# Reading an antibody interface on a YCII-related protein

The surface covered by this antibody Fv lay mostly on helices of a YCII-related domain-containing protein from Gammaproteobacteria. One stretch mixed glutamates with arginine and phenylalanine, while a neighbouring stretch presented threonine, proline, valine and histidine.

Target sequence: MKTCYLVMVTRTPAFRDEVGAEHVRFLDEVRARGQLLLTGGFTDKTGGAYVLQDIADLAAAQALVDTDPLLVHGSATARIHEWSTR

Starting Fv: VH: QVQLQQSGPRLVRPSQTLSLTCAISGDSKGSRYRIRSWIRQSPSRGLEWLGRTIVTFSTINDYAVSVKSRITVNPDTSRNQFTLQLNSVTPEDTALYYCARALYVGGRRIYILLAYWGQGTLVTVSS VL: QSALTQPASVSGSPGQSITISCTGTSSDDGEGEYINWYQQHPDKAPKVLLYEDDKRASGVSSRFSGSKSGNTASLTISGLQAEDQADYHCSSFGGGSLFVFGGGTKLTVL

Folding the sequences together gives this model.
């Protein structure tokens, strides 16, 4: 069994495209550390999700997600689900 | 210990630009994102958040709707400072101005905890 | 866009409990905006008292507690002391303005 963290992202009315670009750069850093399993935007543009792997626990996942530019700038909110795969 | 020291003129004439500087000293704990804010306080409006500068991969500023057309917040990371410029001031801009360093304690809801505050600068706008 | 409404003043005697309310305009599924509370003594900058509705900042006495029901957050001070005489401000995320503060509440200890 592998523990992953599903991060559900919902845009706020304060969403700005330039913050979205910063979010992509944030995800590139997470990917470079091997901690990003999957990411994608919802086709209706209401938000997206990304899946974190190789994170010690929920508190560590929360600390990482808190640095996401989408959350920092108020462009989105996030909800994290601890997820046991298989 | 994080400390914020404010400087700038205390009297500004109507139609001019109010300009304040905030210098930060001490620990840069939580420094991945540098979130620096300006707040003002007046008897008629209480505390009013004005805006912030956030330096991550680049600089992206957020401004309160009420002042968005007149405000600029500029970081100066090399001197660990940031500035407020408020253009075209009127007597209604007379207030006690504070700088603050936010601590981002994120989660499912967006919030910014204003953890450290400067000493305050009373700025009077009058002829 | 939410506005936060606080009573202008509250008073109490030493040893009593008092409550300061902060009423917003929206919360739709139990996951409404977090409320932070700041204490401000005369001629001083505000300082953090509570965050995330009910969490105490480091060094804050357990006499200070927070709660939230529907659109109303509450700050309760038990065992009121003279040093608690101050202004109290609530704040939250305000949509387009990003931050909003309540109007502030002056607490007088009689």

All structures and binding outcomes here were computed, and none was measured at the bench. Numbering runs sequentially along each chain rather than following an antibody scheme. Each candidate was made from the running best and compared with it.

## CDR-H1 and CDR-H2 against the helices

The first candidate was heavy-chain Y33R. Tyr33 had rested against target Thr67 and Val72 and hydrogen-bonded to the Thr67 backbone. The thing to know about Y33R is that it weakened the predicted interaction, so it was dropped. No reliable pose emerged, but a flexible, charged arginine probably could not reproduce the ring's fit.

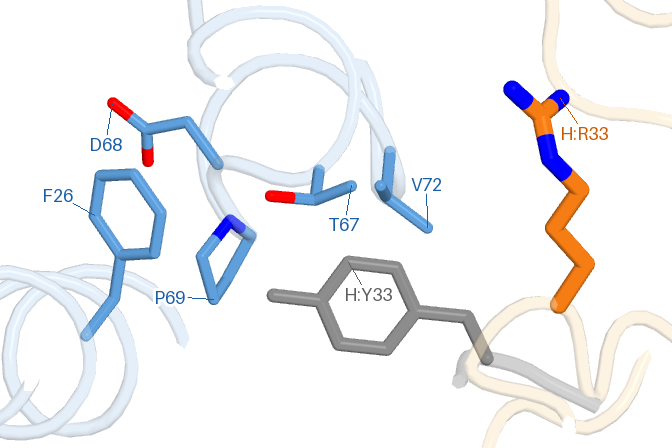
Heavy-chain Y33R is overlaid on the earlier pose, with the old side chain gray, the new one orange, and target residues including Thr67 and Val72 blue. These views use one predicted model apiece and draw its polar contacts as dashes; the text counts only contacts that most of the models share.

Heavy-chain F57Y added a hydroxyl to a ring lying against target Glu22, Arg25, Phe26 and Glu29. For this variant, predicted affinity stayed about level, and Phe57 remained. Tyrosine gained hydrogen bonds to target Glu29 and Arg25 and traded packing against Glu22 for Pro69. The new bonds may only have repaid the cost of displacing water.

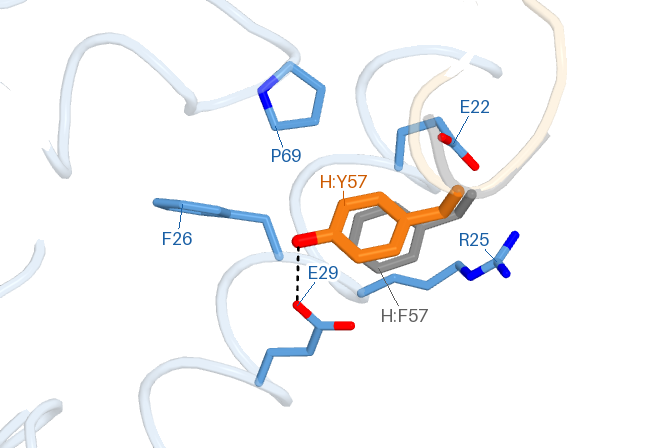
Heavy-chain F57Y is shown with target Glu22, Arg25, Phe26, Glu29 and Pro69.

Heavy-chain T56F replaced a threonine that hydrogen-bonded to target Glu22. Scoring it suggested better binding, and it joined the running best. The new ring settled against target Pro69, while heavy-chain Arg32 lost its contact with target Thr67. Aromatic rings pack well on proline, and burying that nonpolar surface probably outweighed the lost hydrogen bond.

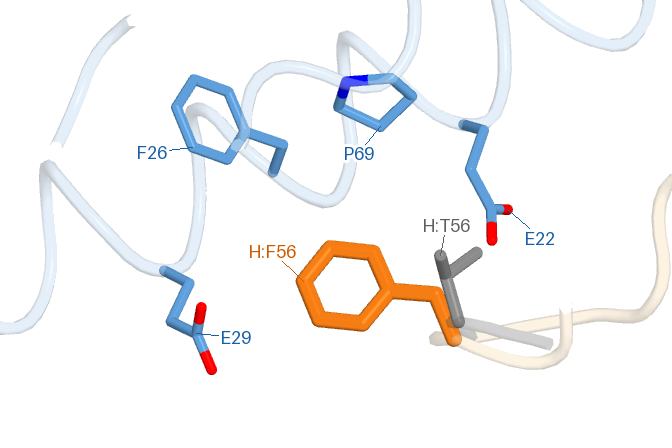
Heavy-chain T56F is shown with target Glu22, Phe26, Glu29 and Pro69.

Heavy-chain R52L removed an arginine that hydrogen-bonded to the backbone of target Val72. Given R52L, the model expected greatly diminished binding, so Arg52 stayed. The complex could not be placed with confidence. Leucine is shorter and has no side-chain donor, which likely left that backbone without its partner.

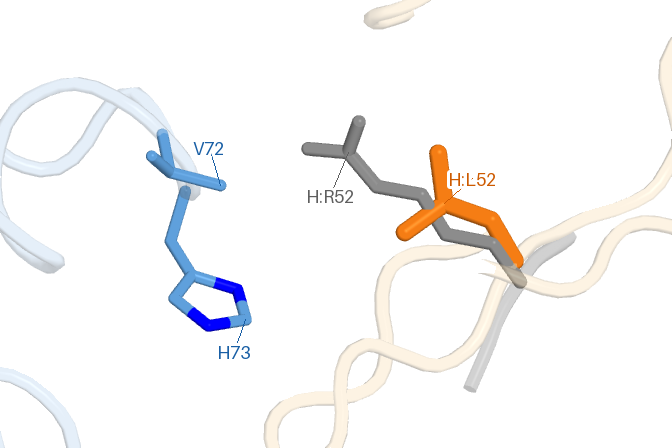
Heavy-chain R52L is overlaid on the earlier pose beside target Val72 and His73.

## The CDR-H3 edge

Heavy-chain G106S changed a glycine that only grazed target Asp66. This mutation strengthened the predicted interaction and was carried forward. Serine brushed target Ala63 and Asp66, and heavy-chain Gly107 lost its backbone hydrogen bond to that aspartate. These contacts did not explain the gain, though replacing a flexible glycine may have steadied the loop.

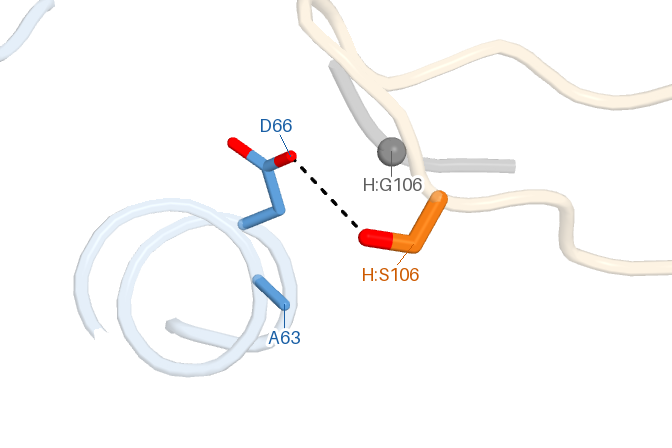
Heavy-chain G106S is shown with target Ala63 and Asp66.

## The glutamate-rich helix and its neighbouring patch

Heavy-chain F57E put a carboxylate where the ring had spanned target Glu22, Arg25, Phe26 and Glu29. For this variant, predicted affinity fell sharply, and it was discarded. There was no trustworthy pose to inspect. Losing the ring while adding negative charge between target glutamates was the likely problem, despite the nearby arginine.

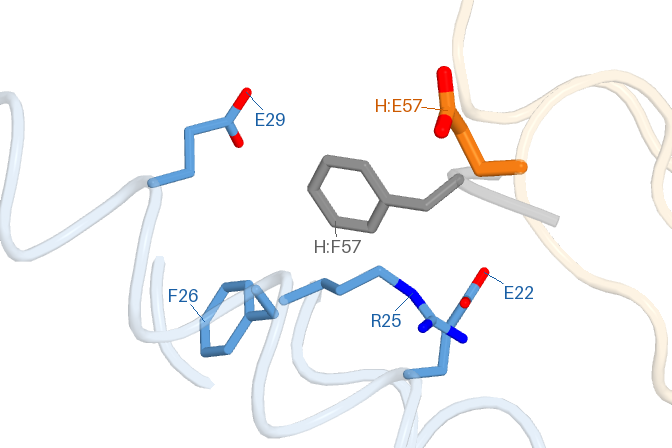
Heavy-chain F57E is overlaid on the earlier pose with target Glu22, Arg25, Phe26 and Glu29.

Heavy-chain I60R replaced an isoleucine nestled among target Glu18, Val19, Glu22 and His73. Scoring suggested much poorer binding, so Ile60 stayed. The model found no convincing arrangement. Nearby glutamates can make arginine look attractive, but their carbon stems also form a packing surface, and this site probably needed a compact hydrophobe. Repulsion from target Arg16 may have contributed.

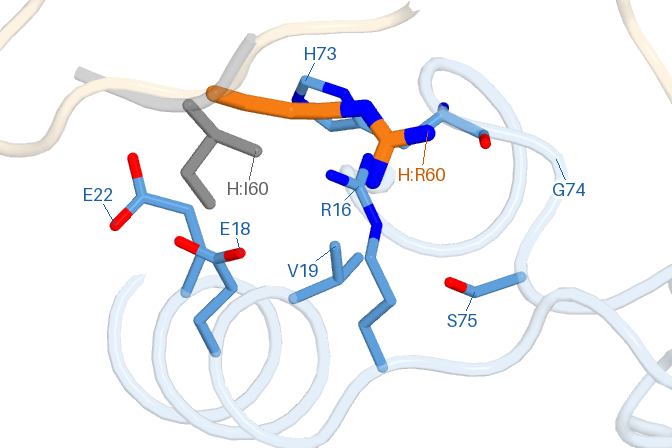
Heavy-chain I60R is overlaid on the earlier pose with target Arg16, Glu18, Val19, Glu22 and His73.

Heavy-chain Y33P altered the tyrosine that contacted target Thr67 and Val72. Given proline there, the model expected severely diminished binding, and the candidate was dropped. Proline only skimmed target Val72. Heavy-chain Arg52 also lost its bond to the Val72 backbone, and heavy-chain Phe56 lost packing it had by then made with target Glu22. The tyrosine therefore seemed to support contacts beyond its own, although proline could also have distorted the loop.

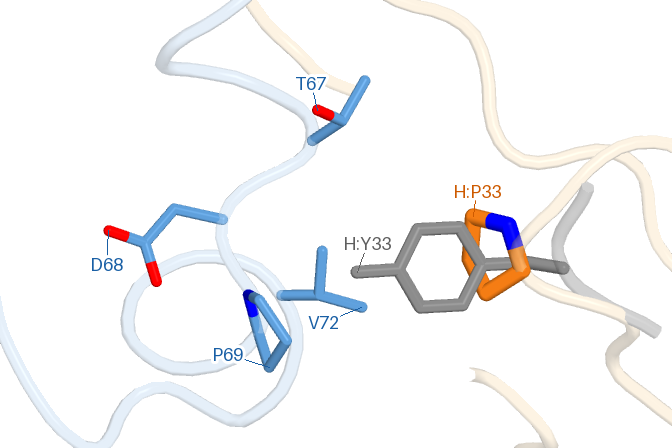
Heavy-chain Y33P is shown with target Thr67, Asp68, Pro69 and Val72.

## Along target Asp66 to His73

Heavy-chain Y104N replaced a tyrosine that, in the running best, leaned on target Thr67 and hydrogen-bonded to the backbones of Asp66 and Thr67. The thing to know about Y104N is that it strengthened the modelled interaction, and it was kept. Asparagine made no persistent target contact, so the contacts offered no explanation. Perhaps accommodating the bulky ring had strained CDR-H3.

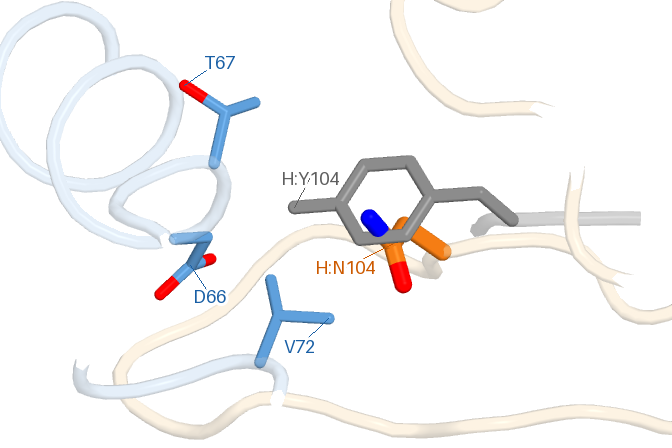
Heavy-chain Y104N is shown with target Asp66, Thr67 and Val72.

Heavy-chain I54V shortened a side chain resting on target His73. For this variant, predicted affinity rose substantially, making it the running best. Valine still met His73, and heavy-chain Arg32 was no longer close to the like-charged target Arg33. The smaller residue may have let the loops seat more comfortably with less repulsion, though the local contact alone did not explain so large a gain.

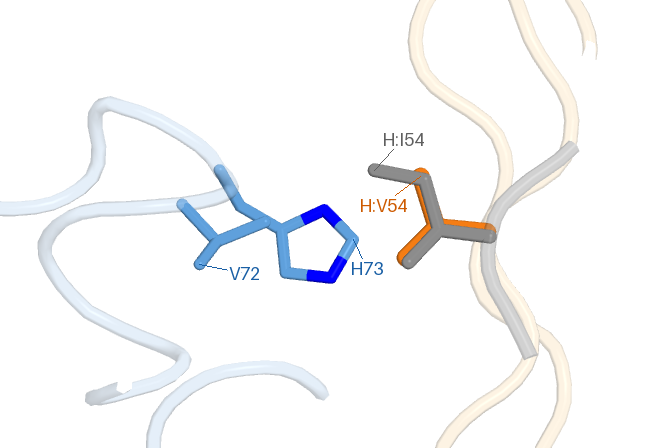
Heavy-chain I54V is shown with target Val72 and His73.

Heavy-chain R52F put a ring in place of the arginine bonded to the target Val72 backbone. Scoring suggested far poorer binding, and it was rejected. No dependable pose was obtained. Like leucine, phenylalanine has no side-chain donor, which supported the idea that hydrophobic bulk could not replace that hydrogen bond.

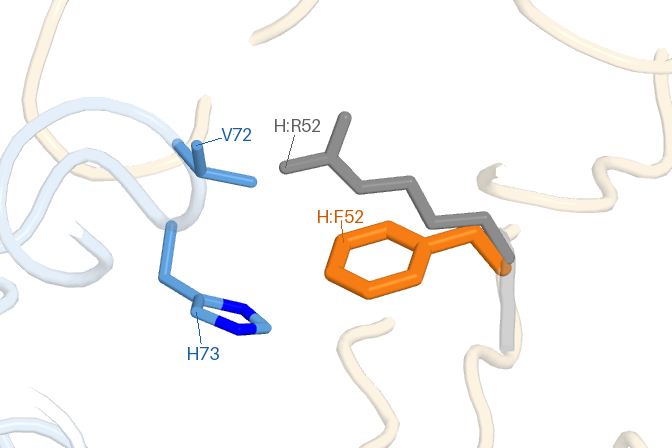
Heavy-chain R52F is overlaid on the earlier pose beside target Val72 and His73.

## The CDR-H2 tip and the CDR3 loops

Heavy-chain F57Y came up again on the updated running best, where Phe57 still covered target Glu22, Arg25, Phe26 and Glu29. Given F57Y, the model expected essentially unaltered binding, so it was not adopted. Tyrosine preserved the packing and added a hydrogen bond to Glu29, which again seemed to bring little net benefit.

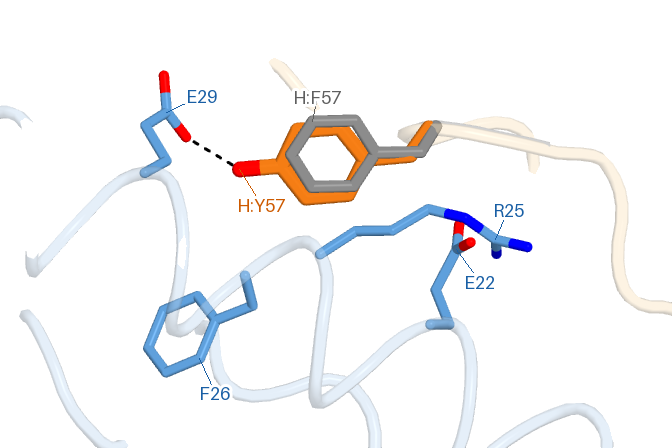
Heavy-chain F57Y is shown with target Glu22, Arg25, Phe26 and Glu29.

Heavy-chain A102D introduced a charge at a position with no stable target contact. It left the predicted interaction about where it was, and Ala102 stayed. Aspartate did not engage the target either. Heavy-chain Arg109 gained a backbone hydrogen bond to target Asp66 while heavy-chain Tyr111 lost contact with target Val72, changes that may have cancelled.

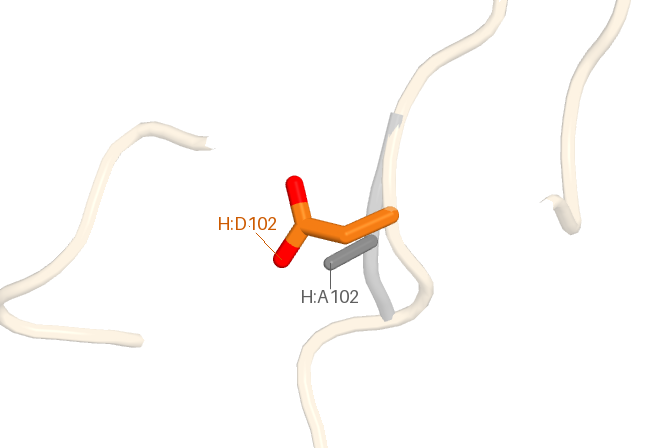
Heavy-chain A102D is shown with no target residue near enough to draw.

Heavy-chain F57H placed a smaller, more polar ring where phenylalanine met target Glu22, Arg25, Phe26 and Glu29. For this variant, predicted affinity stayed roughly level, and Phe57 was retained. Histidine kept the backbone hydrogen bond to Glu22 but packed only against Arg25 and Glu29. Its new hydrogen bond to Glu29, along with new packing of heavy-chain Phe56 on that glutamate, plausibly compensated.

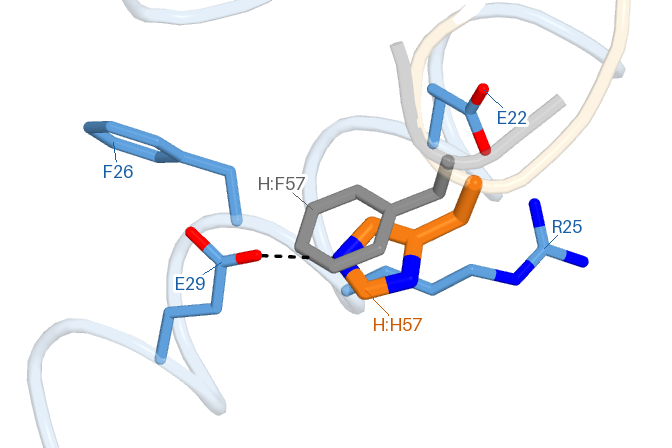
Heavy-chain F57H is shown with target Glu22, Arg25, Phe26 and Glu29.

Heavy-chain R108T removed an arginine that had started near target Arg79 but by now had no lasting contact. Scoring suggested practically unchanged binding, and it was not kept. Threonine also stayed clear of the target, so there was probably little repulsion left to relieve.

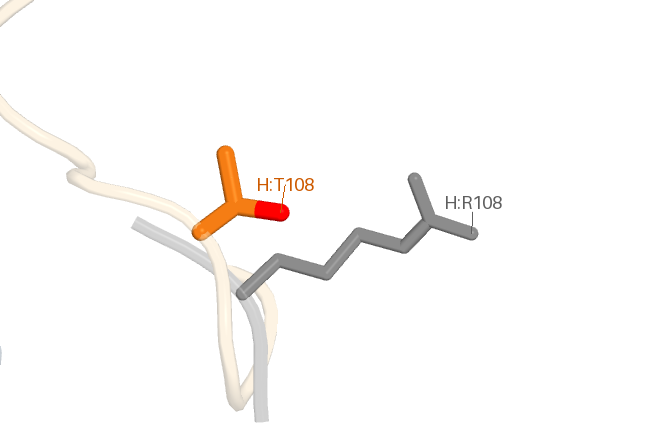
Heavy-chain R108T is shown with no target residue near enough to draw.

Light-chain F93W enlarged a ring that lightly touched target Leu71, Val72 and Gly74. Given F93W, the model expected much the same binding, and Phe93 stayed. Tryptophan also reached target His73, but every contact remained glancing, presumably burying too little surface to matter.

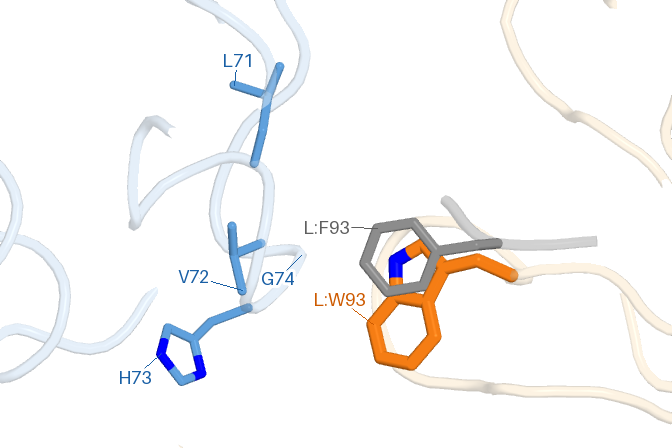
Light-chain F93W is shown with target Leu71, Val72, His73 and Gly74.

## The whole interface

The best design overall carried heavy-chain I54V+T56F+Y104N+G106S. It was predicted to bind far better than the start, with a confidently modelled interface.

Final Fv: VH: QVQLQQSGPRLVRPSQTLSLTCAISGDSKGSRYRIRSWIRQSPSRGLEWLGRTVVFFSTINDYAVSVKSRITVNPDTSRNQFTLQLNSVTPEDTALYYCARALNVSGRRIYILLAYWGQGTLVTVSS VL: QSALTQPASVSGSPGQSITISCTGTSSDDGEGEYINWYQQHPDKAPKVLLYEDDKRASGVSSRFSGSKSGNTASLTISGLQAEDQADYHCSSFGGGSLFVFGGGTKLTVL

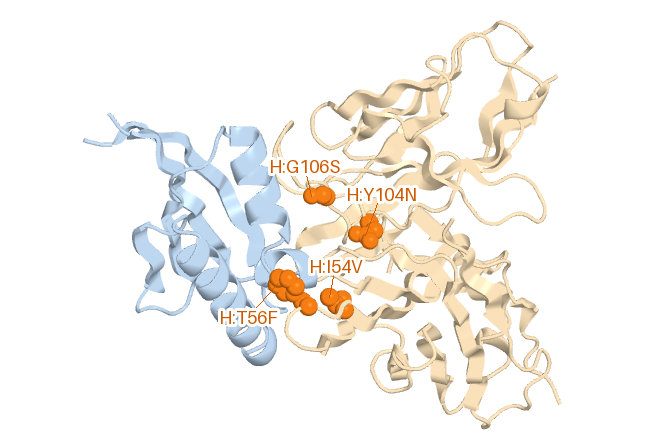
The final complex is shown with the target pale blue, the binder pale orange, and side chains that differ from the start as orange spheres.

The predictions favored an interface carried by the heavy chain, chiefly CDR-H2. Heavy-chain position 56 suited a phenylalanine covering target Glu22, Phe26 and Pro69. Position 57 beside it wanted a ring, with phenylalanine, tyrosine and histidine about equal. Around target His73, the preference was for compact hydrophobes: valine at heavy-chain 54 and isoleucine at 60.

They also favored keeping heavy-chain Tyr33 and Arg52, which hydrogen-bonded to the target backbone at Thr67 and Val72. Salt bridges from heavy-chain Arg32 to target Glu29 and from heavy-chain Asp62 to target Arg16 persisted, though no mutation tested them. In CDR-H3, small polar residues were preferred at 104 and 106 despite making little contact.

The changes to avoid, by these predictions, were all in the heavy chain: an acid at 57, arginine at 60, hydrophobic replacements for Arg52, and arginine or proline in place of Tyr33.